A tryptophan, set among helix residues near a short strand, is the landmark of this site on a DinB family protein from Ferruginibacter sp. The binder is an 83-residue minibinder that lays its fourth helix across the site. All structures and binding outcomes here come from computation, not measurement.

Target sequence: MKKILLTYAAYNVWANQRMVDCVTNLSDEQIHKQINSSFGSVYAMLGHLWDVESIWWQRVKLNELVEWPGVKFSGSVLELCNHLMHQSKQWKEWIDIATETVLEHEFIYKNSKKEQFKQPVSEALHHLFNHQTFHRGQLITMLKQVGVTELPNTDLIAFYRKK

Starting binder sequence: MTFDELLEIALSGSEEEVERALRAFFGEQFPEYRERARAEVRRIRAEPGASPEELREQLEMVLTSLLSRYQADVVEERRRREQ

Folding the sequences together gives this model.
């Protein structure tokens, strides 16, 4: 279990980095262009990617109140990307030092409706990396809509082949 | 040392044995976590009427929770130093 989860976390870092490399080369107009999608803009989607990783990090720390840093963030796209990469690397490092028992233990958290959930850490992290993969697919489509022609390849198999 | 070995020592070991076992999992960087773990082991072992199986489950829950938070603090501090 740990080896597969750690590899998925490493993939998440690699894939996020490839998105960041693309996004930081775009104009402010491209980054903030309103797109007919659920997240509005490339900037807002990057904020959501960071939000989700941060929310689960706060839950692992058992924070009672969970904050959504990406929603409130108004800095540069470079700063936003640095926050995302920082959080993604924190997850990889945390998993790297974790024992199988820590990964399998159930932790308790509450959603925004104050409903309580109990979940194995491994399932929460598997969900997190899967969620990020889904949204990176949406981000690829958004990048195409703002005029990017050389889209980053974030296929999981491409990550395995680079070893 | 395995986590199962830590649990057995936490359940029935001497205070010296518990301290040594906790040092294998909780480092010196954030010593409050090891102090909290020691206090929780003492509290849980003193619970009247609990079966050994119930005590083991409580110890596992508390120790994994503390270790998870300790690891998050270690990772956060390491990343902060690299910025």
């Amino acid at each position: 279990m740990k080896k597969i989860l750690l590899t998925y976390a490493a993939y998440n870092v690699w894939a996020n980095q490839r998105m960041v490399d693309c996004v930081t080369n775009l104009s402010d107009e491209q980054i903030h262009k309103q797109i007919n999608s659920s997240f509005g803009s490339v900037y807002a989607m990057l904020g959501h990617l960071w939000d989700v990783e941060s929310i689960w990090w706060q839950r692992v720390k058992l924070n009672e109140l969970v904050e959504w840093p990406g929603v409130k963030f108004s800095g540069s796209v470079l700063e936003l990307c640095n926050h995302l990469m920082h959080q993604s690397k924190q997850w990889k490092e945390w998993i790297d030092i974790a024992t199988e028992t820590v990964l399998e233990h159930e932790f308790i958290y509450k959603n925004s409706k104050k409903e309580q959930f109990k979940q194995p850490v491994s399932e929460a992290l598997h969900h997190l990396f899967n969620h990020q993969t889904f949204h990176r697919g949406q981000l690829i489509t958004m990048l195409k809509q703002v005029g990017v022609t050389e889209l980053p390849n974030t296929d999981l198999i491409a990550f395995y082949r680079k070893k | 040392m395995t986590f199962d070995e830590l649990l057995e020592i936490a359940l029935s070991g001497s205070e010296e044995e518990v301290e040594r076992a906790l040092r294998a999992f909780f480092g010196e960087q954030f010593p409050e976590y090891r102090e909290r773990a020691r206090a929780e082991v003492r509290r849980i072992r003193a619970e009247p009427g609990a079966s050994p199986e119930e005590l083991r489950e409580q110890l596992e829950m508390v120790l994994t929770s503390l270790l998870s938070r300790y690891q998050a603090d270690v990772v956060e501090e390491r990343r902060r130093r690299e910025q």

Every edit is in the binder, on helix 4 unless stated otherwise. Each variant is built from the running best and compared with it.

## Position 72

Problem: How does the starting design respond to Ala72→Pro?

Solution: Predicted binding is greatly reduced. Ala72 rests against the target's Trp57 and Lys61, whereas the variant has no reliable pose. Proline lacks a backbone NH and probably distorts the binding helix. The start remains the running best.

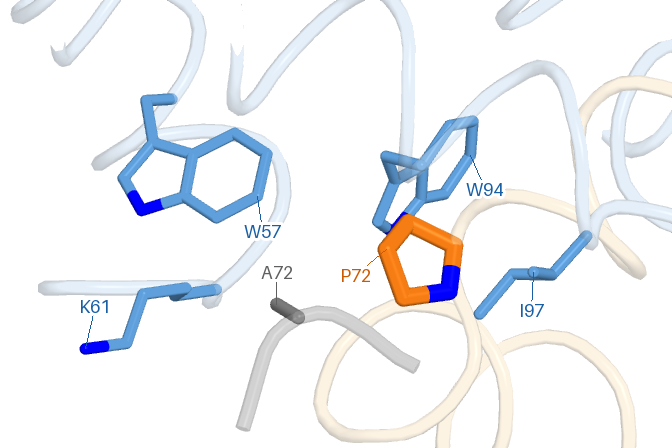
Ala72→Pro laid onto the earlier pose near Trp57, Lys61 and Trp94, with the old side chain gray, the new one orange and target residues blue. The close-ups each come from a single predicted structure, whose polar contacts are dashed; the discussion ignores those that don't recur across predictions.

## Positions 67 and 76

Problem: What follows from Leu67→Phe with Glu76→Lys?

Solution: The pair sharply reduces predicted binding and is dropped. Leu67 touches target Val102, while Glu76 hydrogen-bonds to target Trp57 and forms a salt bridge with target Lys61. Reversing that charge could cause repulsion, but without a dependable pose, the bulkier phenylalanine cannot be excluded as a cause.

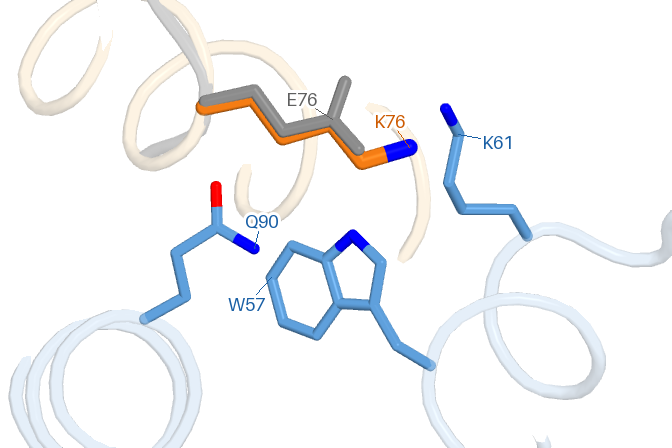
Glu76→Lys laid onto the earlier pose beside target Trp57, Lys61 and Gln90.

## Positions 61 and 68

Problem: What do Met61→Gln and Ser68→Leu do together?

Solution: Predicted binding is greatly improved, and both edits enter the running best. Ser68 offers only a backbone hydrogen bond to target Trp94. Leucine keeps it and nestles against the target's Val60, Trp94 and Val102. Met61 has no lasting contact, and Gln61 just grazes target His105 and Glu106. Covering nonpolar surface is the likely gain, though neither edit is tested alone.

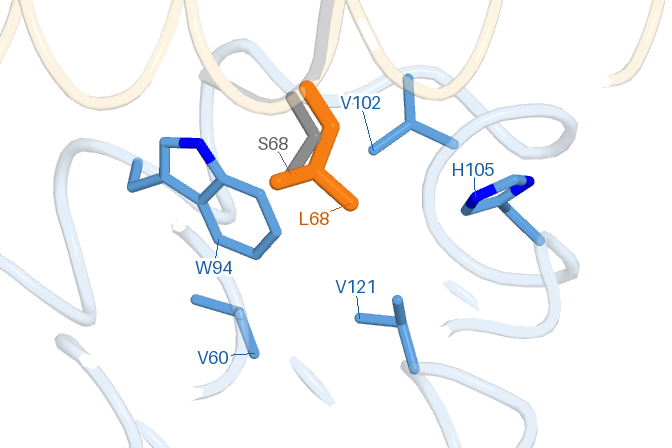
Ser68→Leu among target Val60, Trp94, Val102, His105 and Val121.

## Positions 71 and 79

Problem: How does Gln71→Arg fare alongside Arg79→Asn?

Solution: Predicted binding is heavily reduced, so the running best stands. Gln71 lies against target Ile97. Arg79 stretches along the target's His86, Lys89 and Gln90 and pairs with its Glu93. No trustworthy pose emerges, but asparagine's short reach and a new charge beside nonpolar Ile97 are both plausible costs.

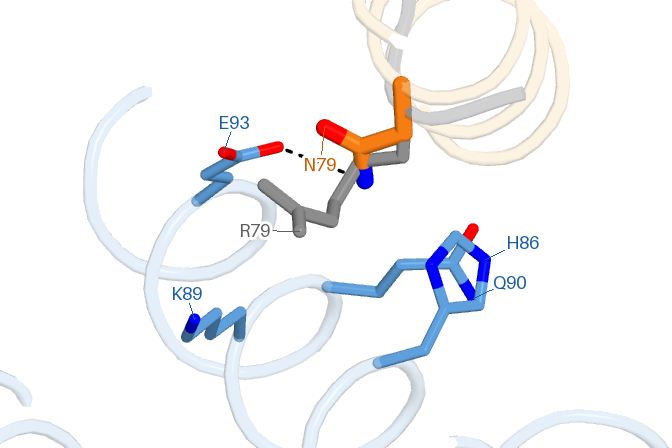
Arg79→Asn with target His86, Lys89, Gln90 and Glu93.

## Positions 64 and 65

Problem: What is the effect of Thr64→Gly with Ser65→Asn?

Solution: The variant improves predicted binding and becomes the running best. Glycine gives up threonine's packing on the target's Thr101, Val102 and His105. Where Ser65 only brushes the target, Asn65 meets its Leu62 and hydrogen-bonds to its His105.

Nearby, binder Gln61 gains a hydrogen bond to the backbone of target Glu106. Binder Leu68 trades target Val102 and its bond to Trp94 for Phe107 and Val121. Removing bulk may let the helix settle where the amides can bond.

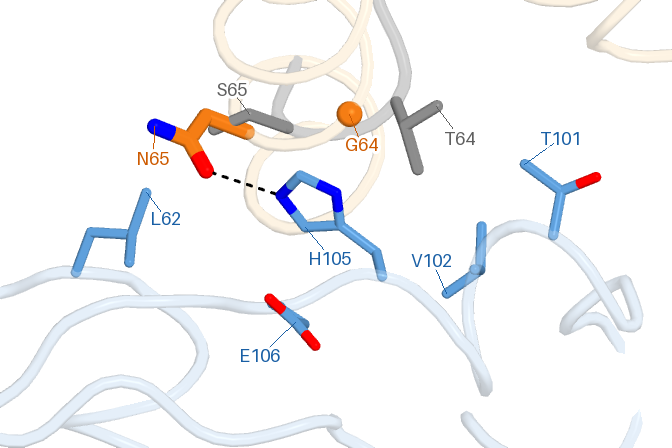
Thr64→Gly and Ser65→Asn near target Leu62, Val102 and His105.

## Positions 45 and 65

Problem: What happens with Arg45→Glu, in helix 3, plus Asn65→Glu?

Solution: Predicted binding is reduced, and neither edit is kept. Position 45 has no steady hold on the target in either form. Glu65 still touches target Leu62 but loses the hydrogen bonds to target His105, perhaps because a carboxylate cannot donate them as an amide can.

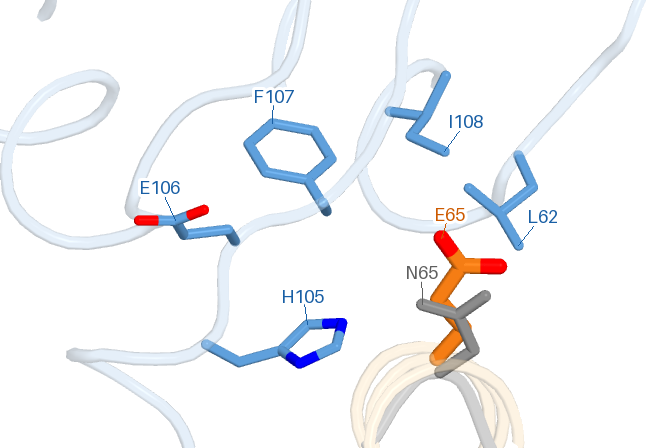
Asn65→Glu beside target Leu62, His105 and Glu106.

## Positions 61 and 79

Problem: Where do Gln61→Pro and Arg79→Trp take the design?

Solution: Together they reduce predicted binding and are set aside. Proline forfeits Gln61's hydrogen bonds to target Lys118 and the Glu106 backbone. Trp79 retains much of arginine's packing, but it loses the hydrogen bond to target His86, and the salt bridge to target Glu93 becomes a neutral hydrogen bond. Either loss could matter.

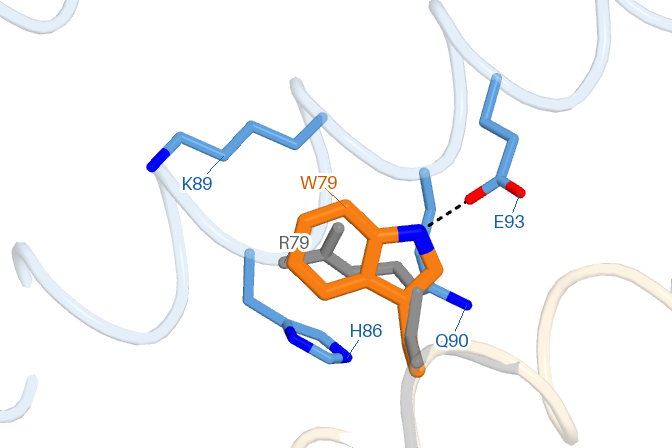
Arg79→Trp against target His86, Lys89, Gln90 and Glu93.

## Position 69

Problem: What does Arg69→Gln do on its own?

Solution: Predicted binding is improved, and the edit is carried forward. Arg69 leans only on target Leu62. Glutamine keeps that contact, adds packing against target Lys61 and hydrogen-bonds to its backbone. A neutral amide probably sits more comfortably beside this lysine than another positive charge does.

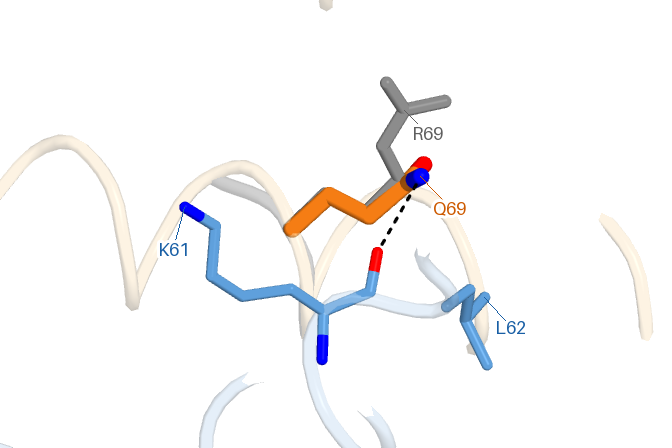
Arg69→Gln next to target Lys61 and Leu62.

## Positions 68 and 71

Problem: How does Leu68→Gln work out with Gln71→Met?

Solution: The result is reduced predicted binding, leaving the running best in place. Gln68 bonds to the backbone of target Val60 but lets go of target His105 and Val121. Met71 adds contact with target Val102 while losing glutamine's hydrogen bond to the target Trp94 backbone. The swap may put polar and nonpolar groups where each is less useful.

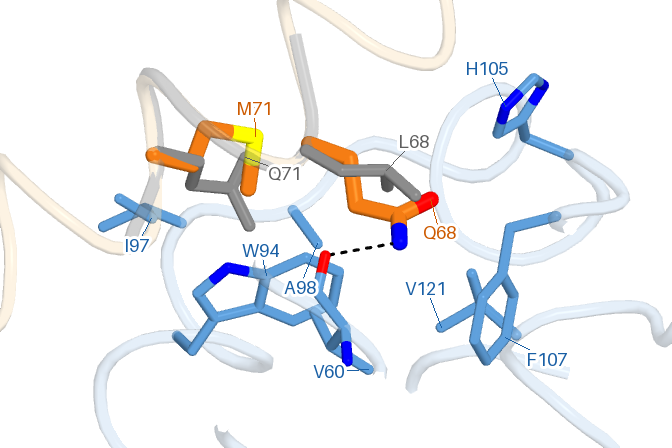
Leu68→Gln and Gln71→Met near target Val60, Trp94, Ile97 and Phe107.

## Positions 76 and 78

Problem: What comes of Glu76→Asn and Arg78→Met?

Solution: Predicted binding is much reduced, and the pair is discarded. Asn76 hydrogen-bonds to target Gln90 but abandons target Trp57 and the salt bridge to Lys61. Arg78 only skims target Glu93 and Ile97, and Met78 makes no stable contact, so the shorter, uncharged residue at 76 is the likelier cause.

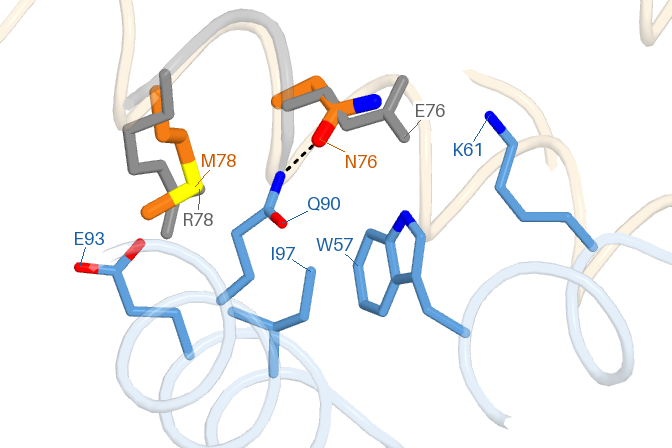
Glu76→Asn and Arg78→Met with target Trp57, Lys61, Gln90 and Glu93.

## Positions 68 and 79

Problem: How does the design take Leu68→Thr with Arg79→Glu?

Solution: A large reduction in predicted binding rules this variant out. Thr68 touches target Trp94 and bonds to the Val60 backbone, but seems too small to reach His105, Phe107 and Val121. Glu79 hydrogen-bonds to target His86 and Gln90 yet cannot pair with acidic Glu93. Binder Arg78 takes over that salt bridge, apparently without making up the loss.

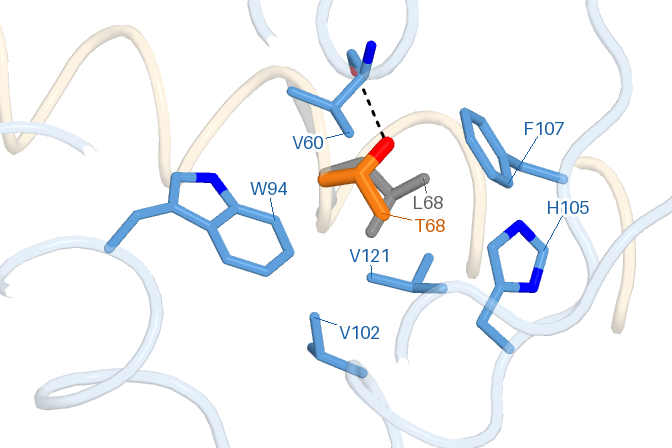
Leu68→Thr among target Val60, Trp94, Phe107 and Val121.

## Positions 3 and 78

Problem: What about Phe3→Met, in helix 1, with Arg78→Ala?

Solution: Predicted binding is essentially unchanged, and the running best stays. Methionine rests on target Thr101 as phenylalanine does, while alanine removes only arginine's glancing contacts. Both positions appear tolerant of these changes.

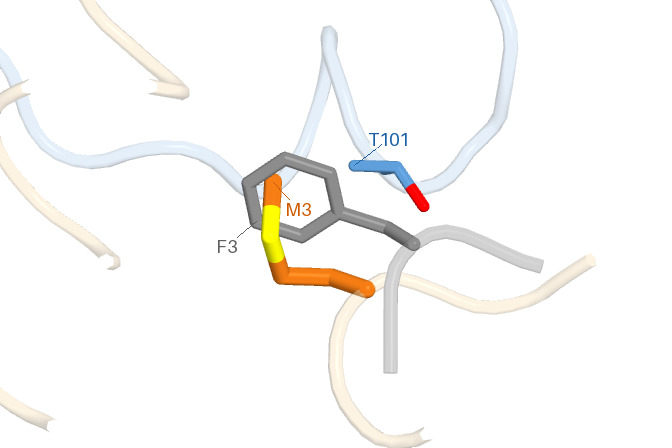
Phe3→Met beside target Thr101.

## Positions 64 and 68

Problem: What results from Gly64→Thr and Leu68→Tyr?

Solution: Predicted binding is strongly reduced, so neither is adopted. Thr64 presses on target His105, which glycine hardly meets. Tyr68 spreads across the nonpolar patch and bonds to the backbone of target Val102 and His105. However, binder Asn65 loses its hydrogen bonds to His105, and binder Gln61 its bond to target Lys118. The added bulk may displace these neighbours.

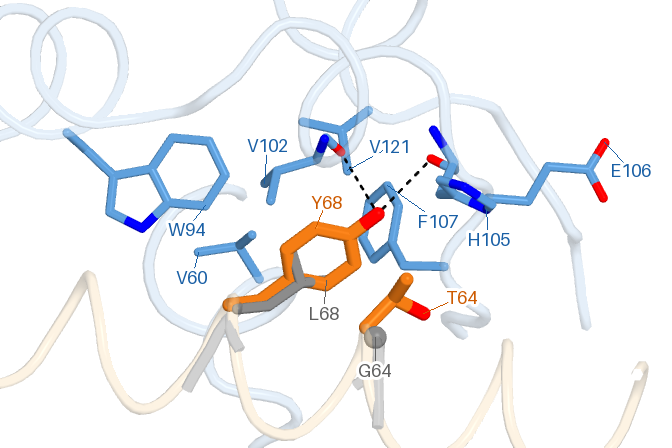
Gly64→Thr and Leu68→Tyr near target Trp94, Val102, His105 and Phe107.

## Position 75

Problem: How much does Val75→Leu matter?

Solution: This single edit greatly reduces predicted binding, and valine stays. Val75 fits among the target's Trp57, Gln90, Glu93, Trp94 and Ile97. Leucine loses Trp57, while binder Gln71 stops packing against Trp94 and Ile97 and binder Leu68 leaves target His105. The space seems tight enough that a little extra bulk shifts the helix.

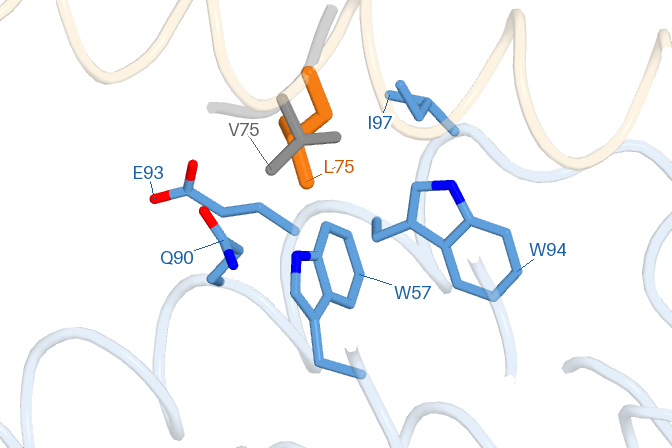
Val75→Leu among target Trp57, Gln90, Glu93, Trp94 and Ile97.

## Positions 76 and 83

Problem: What does Glu76→Tyr do with Gln83→Thr, at the binder's tail?

Solution: Predicted binding is again far reduced, and both edits are dropped. Tyr76 merely grazes target Gln90, giving up glutamate's bonds to target Trp57 and Lys61. Thr83 loses only a faint contact with target His86. The missing glutamate is the likelier explanation, consistent with the other variants at 76.

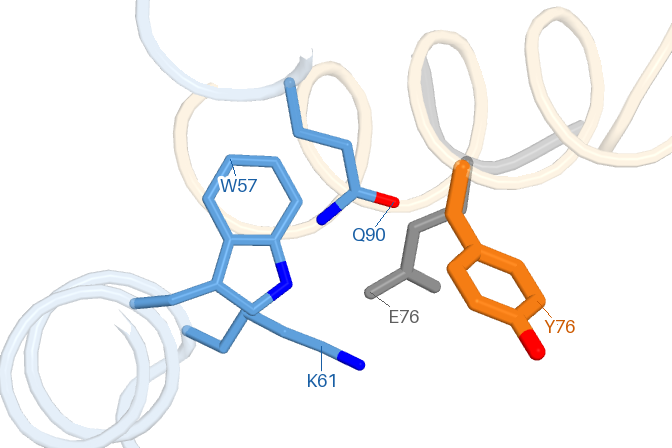
Glu76→Tyr near target Trp57, Lys61 and Gln90.

## Positions 75 and 79

Problem: What is the outcome of Val75→Tyr with Arg79→Tyr?

Solution: These edits reduce predicted binding by a wide margin and are not kept. Tyr75 retains valine's partners and hydrogen-bonds to target Glu93, but binder Gln71 and Leu68 lose the same packing as with Leu75. Tyr79 scarcely reaches target His86 and Glu93, and the salt bridge is gone. Crowding and lost charge pairing may both contribute.

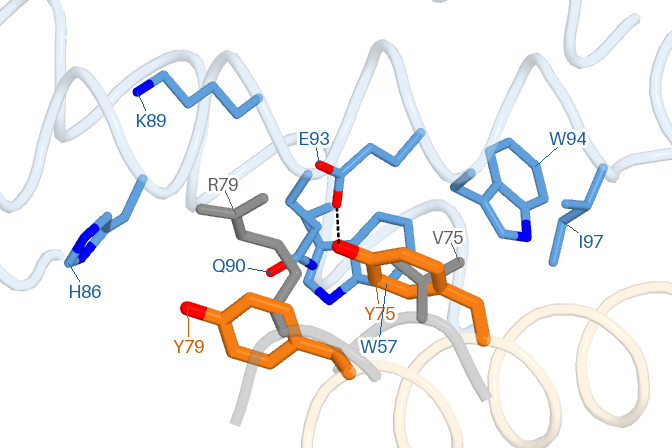
Val75→Tyr and Arg79→Tyr with target Trp57, His86, Glu93 and Trp94.

## The resulting design

The overall best carries Met61→Gln, Thr64→Gly, Ser65→Asn, Ser68→Leu and Arg69→Gln. Its interface is modelled with confidence, and predicted binding is greatly improved over the start.

Final binder sequence: MTFDELLEIALSGSEEEVERALRAFFGEQFPEYRERARAEVRRIRAEPGASPEELREQLEQVLGNLLLQYQADVVEERRRREQ

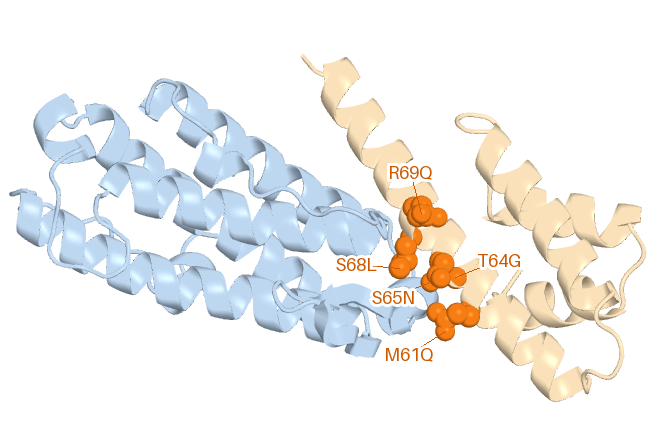
The final complex, with the target pale blue, the binder pale orange and side chains that differ from the start as orange spheres.

## What this target wants

The predictions favor closely fitting nonpolar side chains at the centre of binder helix 4: leucine at 68 against target Trp94, Phe107 and Val121, alanine at 72 over Trp57, and valine at 75 between those tryptophans.

Around this core, they favor neutral amides. Binder Gln61 bonds to target Glu106 and Lys118, Asn65 to His105, Gln69 to the Lys61 backbone and Gln71 to the Trp94 backbone, with Gly64 probably leaving room. Farther along, they favor complementary charges: binder Glu76 for target Lys61 and Trp57, and binder Arg79 for target Glu93 and His86.

The clearest things to avoid are proline at 72 and extra bulk at 75, each tested alone. Paired edits also argue against replacing Leu68, Glu76 or Arg79, and against new contacts that come at the expense of neighbouring hydrogen bonds.